Biochemist: The target is a GIY-YIG nuclease family protein from an unclassified Betaproteobacterium, and the binder is a nanobody. Residue numbers simply count along each chain.
Target: MLRGIVTARSLMSITSASIPFTESLIANAPQAPGVFALWAGGGIVYYGRAMTIRIALDEQLRARMLSGERVSGCSWEVAADPEQRQRELMFGYLAAHQRMPLWNDPQRLPTC
Starting nanobody: EVQLVESGGGLVQAGGSLRLSCVASGITVEDAMIAWYRQPPGNERDWVATIFEENTILADSVKGRFTVSRDNAKNTLYLQMNSLEPEDTATYYCWDVIGQIWGQGTLVTVSS

The predicted pose of the binder on its target:
């Protein structure tokens, strides 16, 4: 008898899973308010907020292409209050890592 | 326009105490995620503490010696620093995490 143990919650978590950060894959992102994460080096390097997640990810893709910074993946979460949800995620990151995500650190923010 | 203004820095003997203030305008500190950073002479800024809602997180290097509080009526955040060491010498800044706004900083010098 075969039994599945994969839960949908682990596949939907902004902090535990990502998709490749590509134009074709981010085209599937929601046209909804929420938050997103950018991933590099096996971990989250940026939390952002958006009134439209798809538009924000497209803007991030273009910005990273111009800067040359490498992003391996992205994840997102629909949220009615994106600013509050971003605060929650960044506070959780601080609690776990004793620092801001690398690209949320004001000394490390990319410039154009 | 958001502004953060730090004060309360000065010269203090090792083992002493000092309380820094961060007065905000343009945001409500009760609703904000605000951090204290410090920049030792000749070094990068280091995270010290963050307050969000009813919760605070302190960097391990200051745990047990520093505390964060706020006075919502005065729209002011405080950093209470006890048992100061020469290594605590730095310019201290408050930073609005989401709005990405720094204060001007206040210098703390701890003499041995």
């Amino acid at each position: 008898m075969l039994r599945g143990i994969v839960t949908a919650r682990s596949l939907m978590s902004i902090t535990s899973a990502s998709i490749p950060f590509t134009e074709s894959l981010i085209a599937n992102a929601p046209q909804a308010p929420g938050v997103f994460a950018l991933w590099a080096g096996g971990g989250i390097v940026y939390y952002g907020r958006a009134m439209t997640i798809r538009i924000a990810l497209d803007e991030q893709l273009r910005a990273r292409m111009l800067s040359g910074e490498r992003v391996s993946g992205c994840s997102w979460e629909v949220a009615a209050d994106p600013e509050q949800r971003q605060r929650e995620l960044m506070f959780g990151y601080l609690a776990a890592h004793q620092r801001m995500p690398l690209w949320n650190d004001p000394q490390r923010l990319p410039t154009c | 326009e958001v502004q953060l203004v730090e004060s309360g820095g000065g010269l203090v003997q090792a083992g002493g105490s000092l309380r820094l203030s961060c007065v905000a305008s343009g945001i409500t500190v009760e609703d904000a995620m605000i951090a204290w950073y410090r920049q030792p002479p000749g070094n990068e800024r280091d995270w010290v503490a963050t307050i969000f809602e009813e919760n605070t997180i302190l960097a391990d290097s200051v745990k047990g010696r520093f505390t964060v509080s706020r006075d919502n009526a005065k729209n002011t955040l405080y950093l209470q620093m006890n048992s100061l060491e020469p290594e605590d010498t730095a310019t201290y800044y408050c930073w609005d995490v989401i709005g990405q706004i720094w204060g001007q900083g206040t210098l703390v010098t701890v003499s041995s």
Where does the nanobody sit?

Structural biologist: Mostly on one target helix. R87, M90, F91, L94 and A95 give it a largely greasy surface with an arginine in it, and E83, Q84, Q86 and E88 add polar and acidic groups. Loop residues Q98, M100, P106 and Q107 lie alongside. From the binder, F52, T50 and I57 in CDR2 cover F91 and its neighbours, M33 in CDR1 joins them, and W95, V97 and I98 come from CDR3. Framework residues R45, W47 and W102 reach the loops. Poses and binding verdicts alike are a computer model's output, not laboratory measurements, so whether any of these designs truly binds is unknown.

Biochemist: Trial 1 combines N55Y in CDR2 with I98E in CDR3. Does predicted binding get better or worse?

Structural biologist: Worse, most likely, so the start remains the best design so far. I98 packs against the target's Q86 and R87. E98 forms a salt bridge with R87 but also sits near E83, another acid. Y55 keeps N55's contact with F91 and adds I5. Repulsion from E83 may offset the salt bridge, though the pair doesn't show which substitution does the harm.

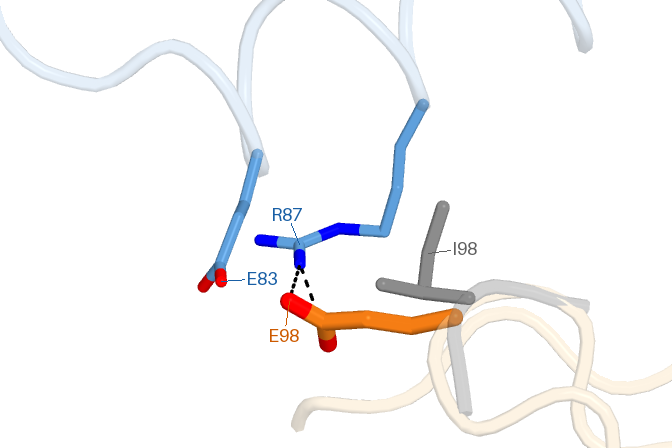
I98E in close-up, with the old side chain in gray, the new one in orange and target residues E83 and R87 in blue. Each close-up shows one of several predicted models, with close polar atoms joined by dashes; some don't hold up in repeat predictions, and the text doesn't count them.

Biochemist: Trial 2 is E30R in CDR1, a full reversal of charge. Which way does it shift affinity?

Structural biologist: Neither direction; predicted affinity is about unchanged, and the start stays in place. Neither E30 nor R30 has a steady contact with the target. The likely reason is plain: a charge with no close partner has little to act on.

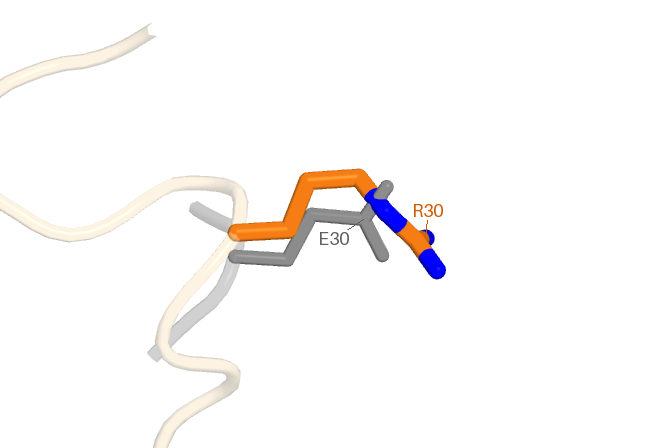
E30R in close-up, with no target residue near enough to be drawn.

Biochemist: Trial 3 pairs T50V and F52Y, both in CDR2. Harmful or helpful?

Structural biologist: Neither, apparently; the model ranks it level with the best design so far, which is still the start. V50 packs on F91 and L94 just as T50 does. Y52 keeps R87, E88 and F91, and exchanges packing on Q84 for a hydrogen bond to it. W47's side chain gains a hydrogen bond to the backbone of Q98, while L58's backbone loses its own bond to Q98 and V97 loses M90. These gains and losses may roughly cancel.

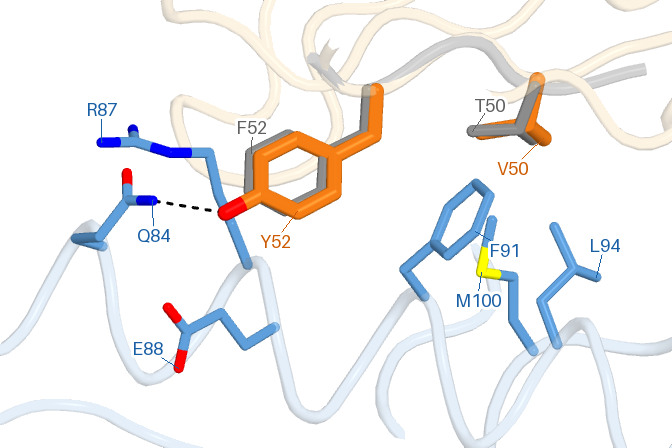
F52Y and T50V in close-up, with target residues Q84, R87, E88, F91, L94 and M100.

Biochemist: Trial 4 makes four substitutions: F52W and I57S in CDR2, V97L and I98E in CDR3. Up, down, or flat?

Structural biologist: Flat, by prediction, and nothing is carried forward. W52 keeps all of F52's contacts, and L97 still packs on M90. S57 holds F91 but gives up L94 and A95, and L58's backbone bond to Q98 is lost. E98 now pairs with both R49 and R87, again with E83 close by. The new salt bridges may make up for the lost greasy contact, but no single substitution can be judged from this set.

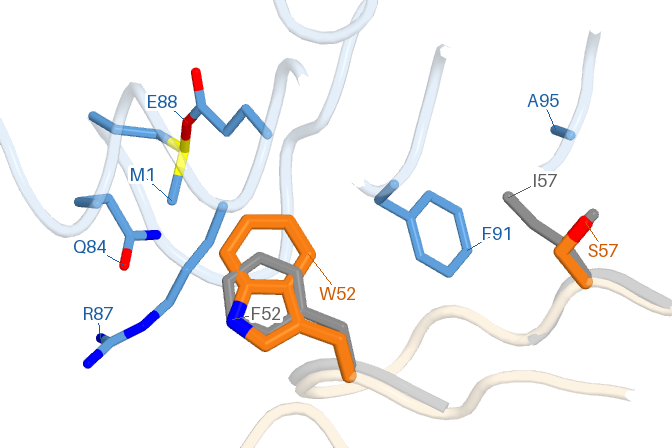
F52W and I57S in close-up, with target residues M1, Q84, R87, E88, F91 and A95.

Biochemist: Trial 5 is N55R alone, in CDR2. Better or worse?

Structural biologist: Most likely neither, so the start is still the best design so far. N55 packs on F91, and so does R55. The arginine brings a positive charge but finds no acidic partner on the target, which may be why predicted binding hardly moves.

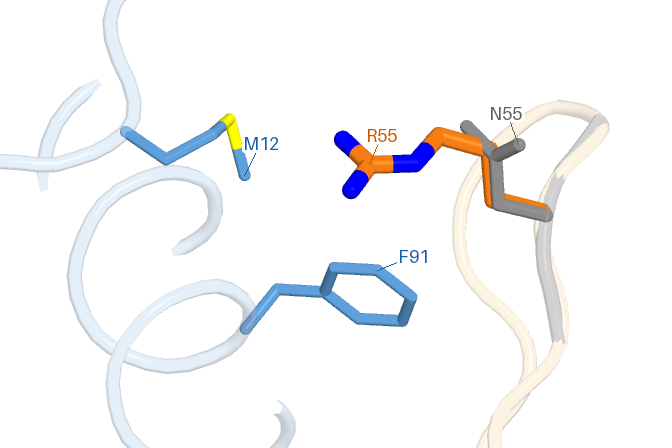
N55R in close-up, with target residues M12 and F91.

Biochemist: Trial 6 takes M33I in CDR1, T50F and F52Y in CDR2, and I98K in CDR3 together. Which way does affinity go?

Structural biologist: Downward, and by a wide margin in the prediction; the start is kept. The model can't place this variant on the target with any confidence, so there are no new contacts to compare. The old ones are central: M33 on R87, M90 and F91, T50 on F91 and L94, F52 along the helix, I98 on Q86 and R87. One suspicion is that K98 brings a positive charge towards R87, but the four substitutions can't be separated.

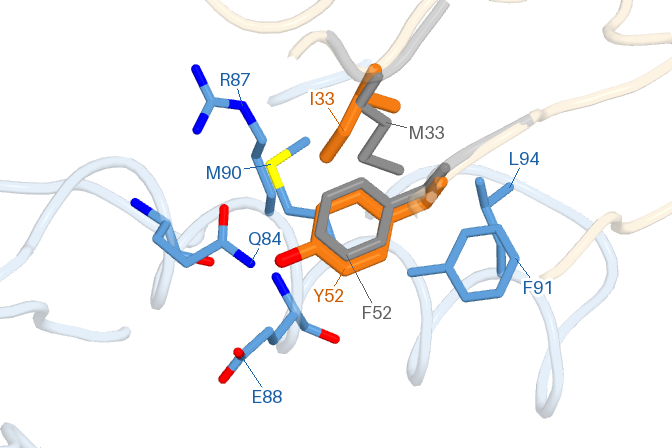
F52Y and M33I in close-up, with target residues Q84, R87, E88, M90, F91 and L94.

Biochemist: Trial 7 stays within CDR2: I51V, F52M, I57R and A59Q. Harmful or helpful?

Structural biologist: Harmful, apparently, and the start holds its place. Again the predicted pose is too uncertain to read. I51 and A59 make only slight contact, with F91 and Q98. F52 and I57 do much more, and I57 lies on F91, L94 and A95. A charged arginine probably suits that greasy patch poorly, though F52M may share the blame.

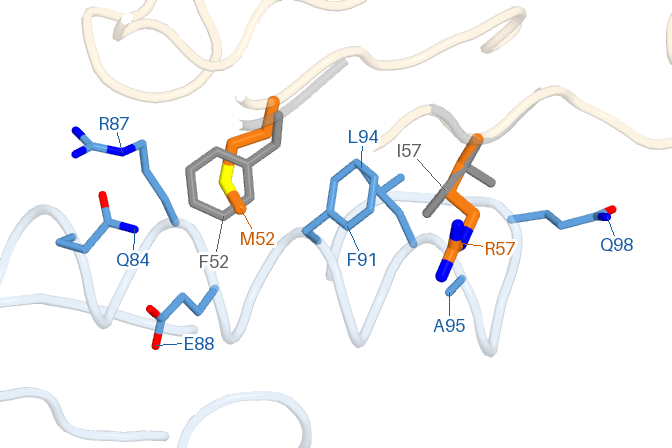
F52M and I57R in close-up, with target residues Q84, R87, E88, F91, L94, A95 and Q98.

Biochemist: Trial 8 is V97T alone, in CDR3. Up, down, or flat?

Structural biologist: Up, the model predicts, so T97 is carried forward and the start plus V97T becomes the best design so far. The contacts don't explain it well: V97 packs on M90, while T97 only grazes M90 and M100. Perhaps a slightly polar side chain suits a spot where contact is this light, but that is a guess.

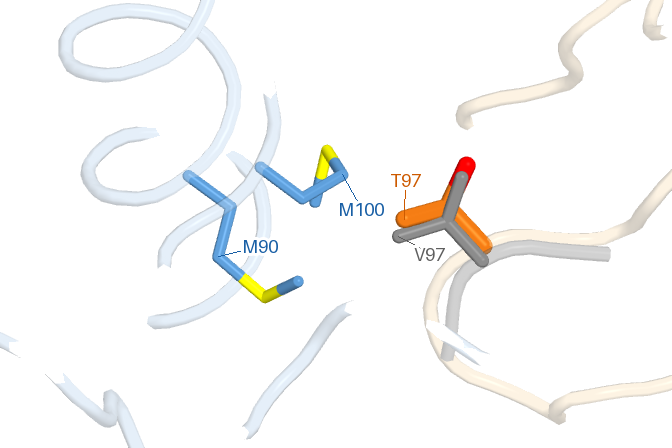
V97T in close-up, with target residues M90 and M100.

Biochemist: On that design, trial 9 puts D31T and M33Y in CDR1 with F52L and N55R in CDR2. Better or worse?

Structural biologist: Most likely neither, so none of the four is kept. Y33 holds M33's contacts with R87, M90 and F91 and adds M100. L52 loses Q84 but keeps R87, E88 and F91. T31 grazes R87 only, where D31 also touched Q84, and R55 stays on F91. Elsewhere D60 gains packing on Q98 and I98 loses Q86. The larger residue at 33 may be making up for the smaller one at 52.

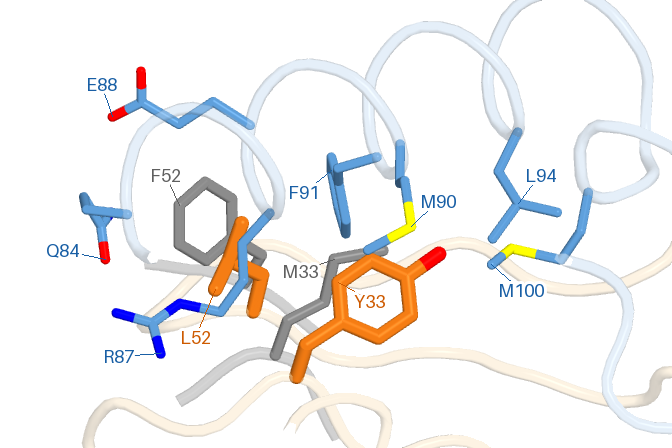
M33Y and F52L in close-up, with target residues Q84, R87, E88, M90, F91, L94 and M100.

Biochemist: Trial 10 pairs two neighbours in CDR2, I57V and L58Y. Which way does affinity shift?

Structural biologist: Upward; affinity likely rises, and both substitutions join V97T in the best design so far. The contacts alone wouldn't suggest it. V57 keeps F91 and A95 but drops L94, and Y58 merely brushes Q98, without the backbone hydrogen bond seen at L58. V57 does at least keep the patch greasy. Which of the two brings the gain is unknown.

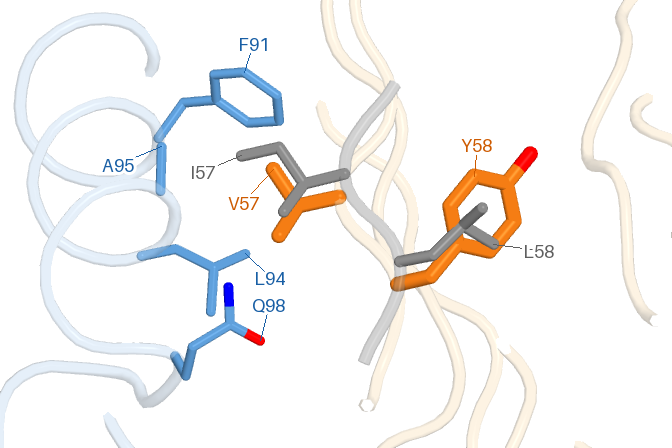
I57V and L58Y in close-up, with target residues F91, L94, A95 and Q98.

Biochemist: Trial 11 returns to F52Y, this time alone. Harmful or helpful?

Structural biologist: Harmful, apparently, so F52 stays. Y52 still packs on R87, E88 and F91 but loses Q84. E53 is no longer crowded by the target's E88, which ought to help, yet the prediction still falls. In trial 3 the tyrosine had a hydrogen bond to Q84; here it has none, so its added polar group may go unrewarded.

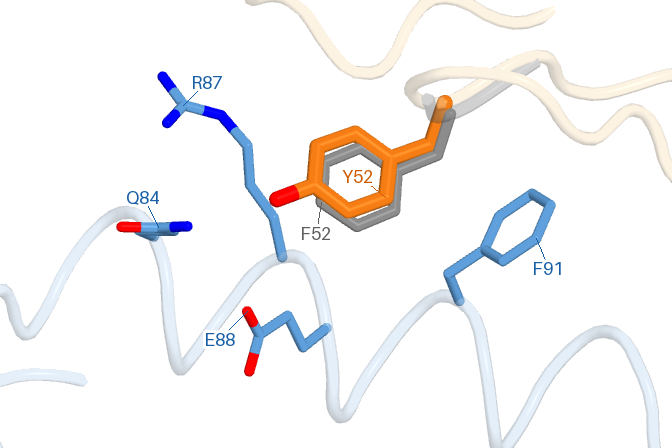
F52Y in close-up, with target residues Q84, R87, E88 and F91.

Biochemist: Trial 12 tries N55R alone again, on the newer background. Up, down, or flat?

Structural biologist: Flat, in the model's estimate, and N55 remains for now. Both side chains pack on F91, as in trial 5, and the arginine's charge again lacks a partner on the target.

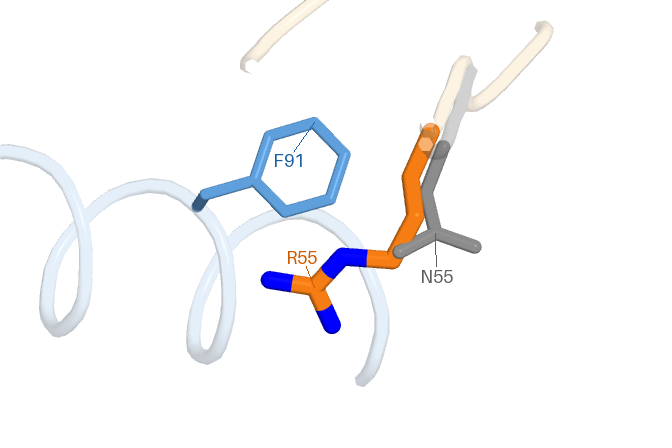
N55R in close-up, with target residue F91.

Biochemist: Trial 13 combines D31Q in CDR1, T50L and F52V in CDR2, and I98L in CDR3. Better or worse?

Structural biologist: Much worse, most likely; the best design so far is unchanged. The variant has no reliable predicted pose. Before the change, D31 lightly touches Q84 and R87, T50 packs on F91 and L94, F52 on Q84, R87, E88 and F91, and I98 on E83, Q86 and R87. Valine is probably too small to replace phenylalanine at 52, but the other three substitutions could matter as well.

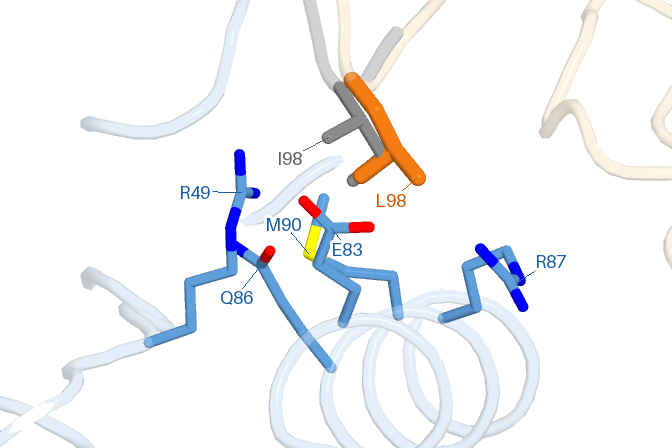
I98L in close-up, with target residues R49, E83, Q86, R87 and M90.

Biochemist: Trial 14 places T28S, D31T and M33L in CDR1 alongside N55R in CDR2. Which way does affinity move?

Structural biologist: Upward, by prediction, and all four are carried forward into the best design so far. T31's backbone now makes a hydrogen bond to Q84, where D31 had only light contact with Q84 and R87. L33 keeps R87 and F91 but gives up M90 and M100. R55 stays on F91, and residue 28 has no steady contact before or after. The new hydrogen bond may contribute. N55R is flat alone in trial 12, so it probably isn't the whole story, but the set doesn't single out a cause.

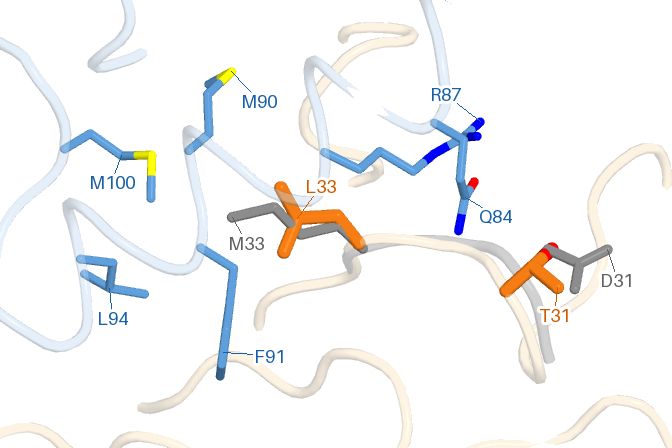
M33L and D31T in close-up, with target residues Q84, R87, M90, F91, L94 and M100.

Biochemist: Trial 15 makes I51P, F52V and R55V in CDR2, plus T97G in CDR3. Harmful or helpful?

Structural biologist: Harmful, apparently, and severely so; all four are dropped. The model finds no trustworthy pose. I51 only grazes F91, R55 packs on F91, T97 packs on M90, and F52 covers Q84, R87, E88 and F91. As in trial 13, losing the bulk of F52 is a likely factor, though not an isolated one.

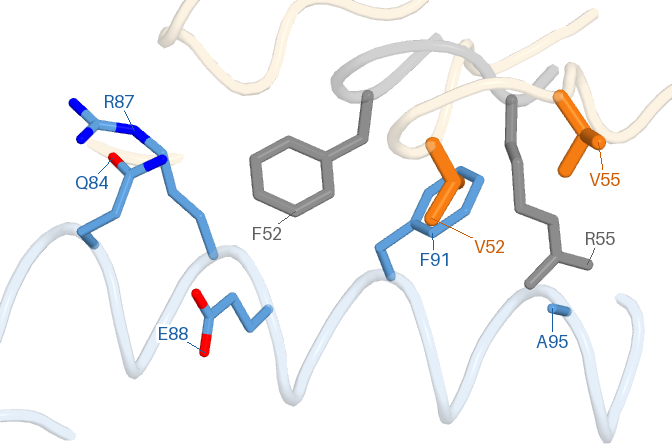
F52V and R55V in close-up, with target residues Q84, R87, E88, F91 and A95.

Biochemist: Trial 16 pairs F52L in CDR2 with T97V in CDR3. Up, down, or flat?

Structural biologist: Down, the model says, so both residues stay as they were. L52 loses Q84, while V97 still packs on M90. L33 gains M90 and E53 gains a hydrogen bond to Q84, but the backbone bonds from T31 to Q84 and from R45 to Q107 disappear, as does Y37's packing on P106. Leucine's smaller, non-aromatic side chain may hold this surface less well, though T97V could also contribute.

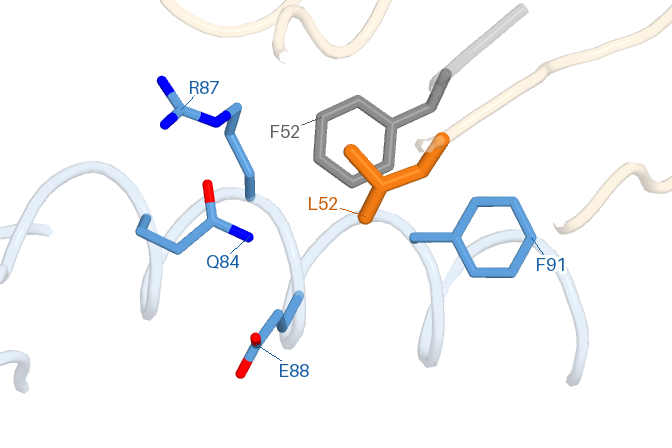
F52L in close-up, with target residues Q84, R87, E88 and F91.

Biochemist: Which design finishes as the best overall?

Structural biologist: The one from trial 14, carrying T28S, D31T, M33L, N55R, I57V, L58Y and V97T. Its predicted binding is far better than the start's, and its modelled interface is confident.
Final nanobody: EVQLVESGGGLVQAGGSLRLSCVASGISVETALIAWYRQPPGNERDWVATIFEERTVYADSVKGRFTVSRDNAKNTLYLQMNSLEPEDTATYYCWDTIGQIWGQGTLVTVSS

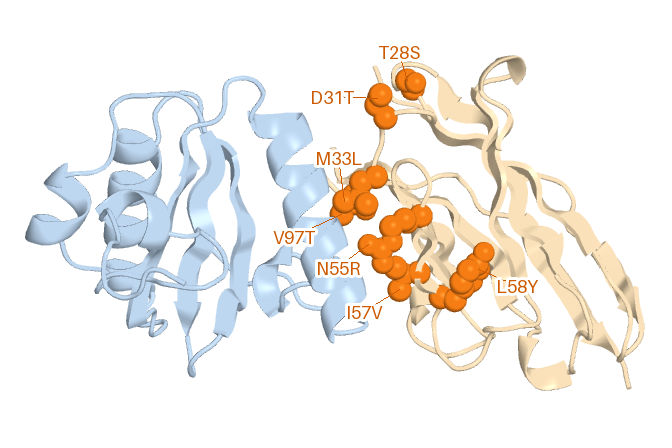
The whole final complex, target in pale blue and binder in pale orange, with the side chains that differ from the start shown as orange spheres.

Biochemist: So what does this target want from a binder?

Structural biologist: Above all, the predictions favor a large aromatic at 52, over Q84, R87, E88 and F91. Phenylalanine is the safest choice: tyrosine alone is worse in the later background, and tryptophan is tolerated within a mixed set. Valine appears only in sets that fail badly, so avoid shrinking this residue.

Around it, keep 57 small and greasy against F91 and A95. Valine is in a winning pair, and arginine in a losing set. Threonine at 50 is a sound default on F91 and L94; valine passes in a pair, while phenylalanine and leucine appear only in sets that collapse. At 33, leucine belongs to a winning set, and tyrosine to a neutral one.

In CDR3, threonine at 97 has the clearest support, since it helps alone. Isoleucine at 98 is worth keeping beside Q86 and R87: glutamate there meets R87 but also E83, with mixed results, and lysine and leucine appear only in failing sets. W95, with framework Y37 and W102, gives P106 aromatic partners, while R45's backbone bonds to Q107 and W47 covers L94 and Q98. None of these five was varied, so leaving them alone is the cautious course.

Position 55 is forgiving of arginine, and a charge at 30, out of the target's reach, changes little. Threonine at 31 can offer a backbone bond to Q84, but its benefit is seen only in company.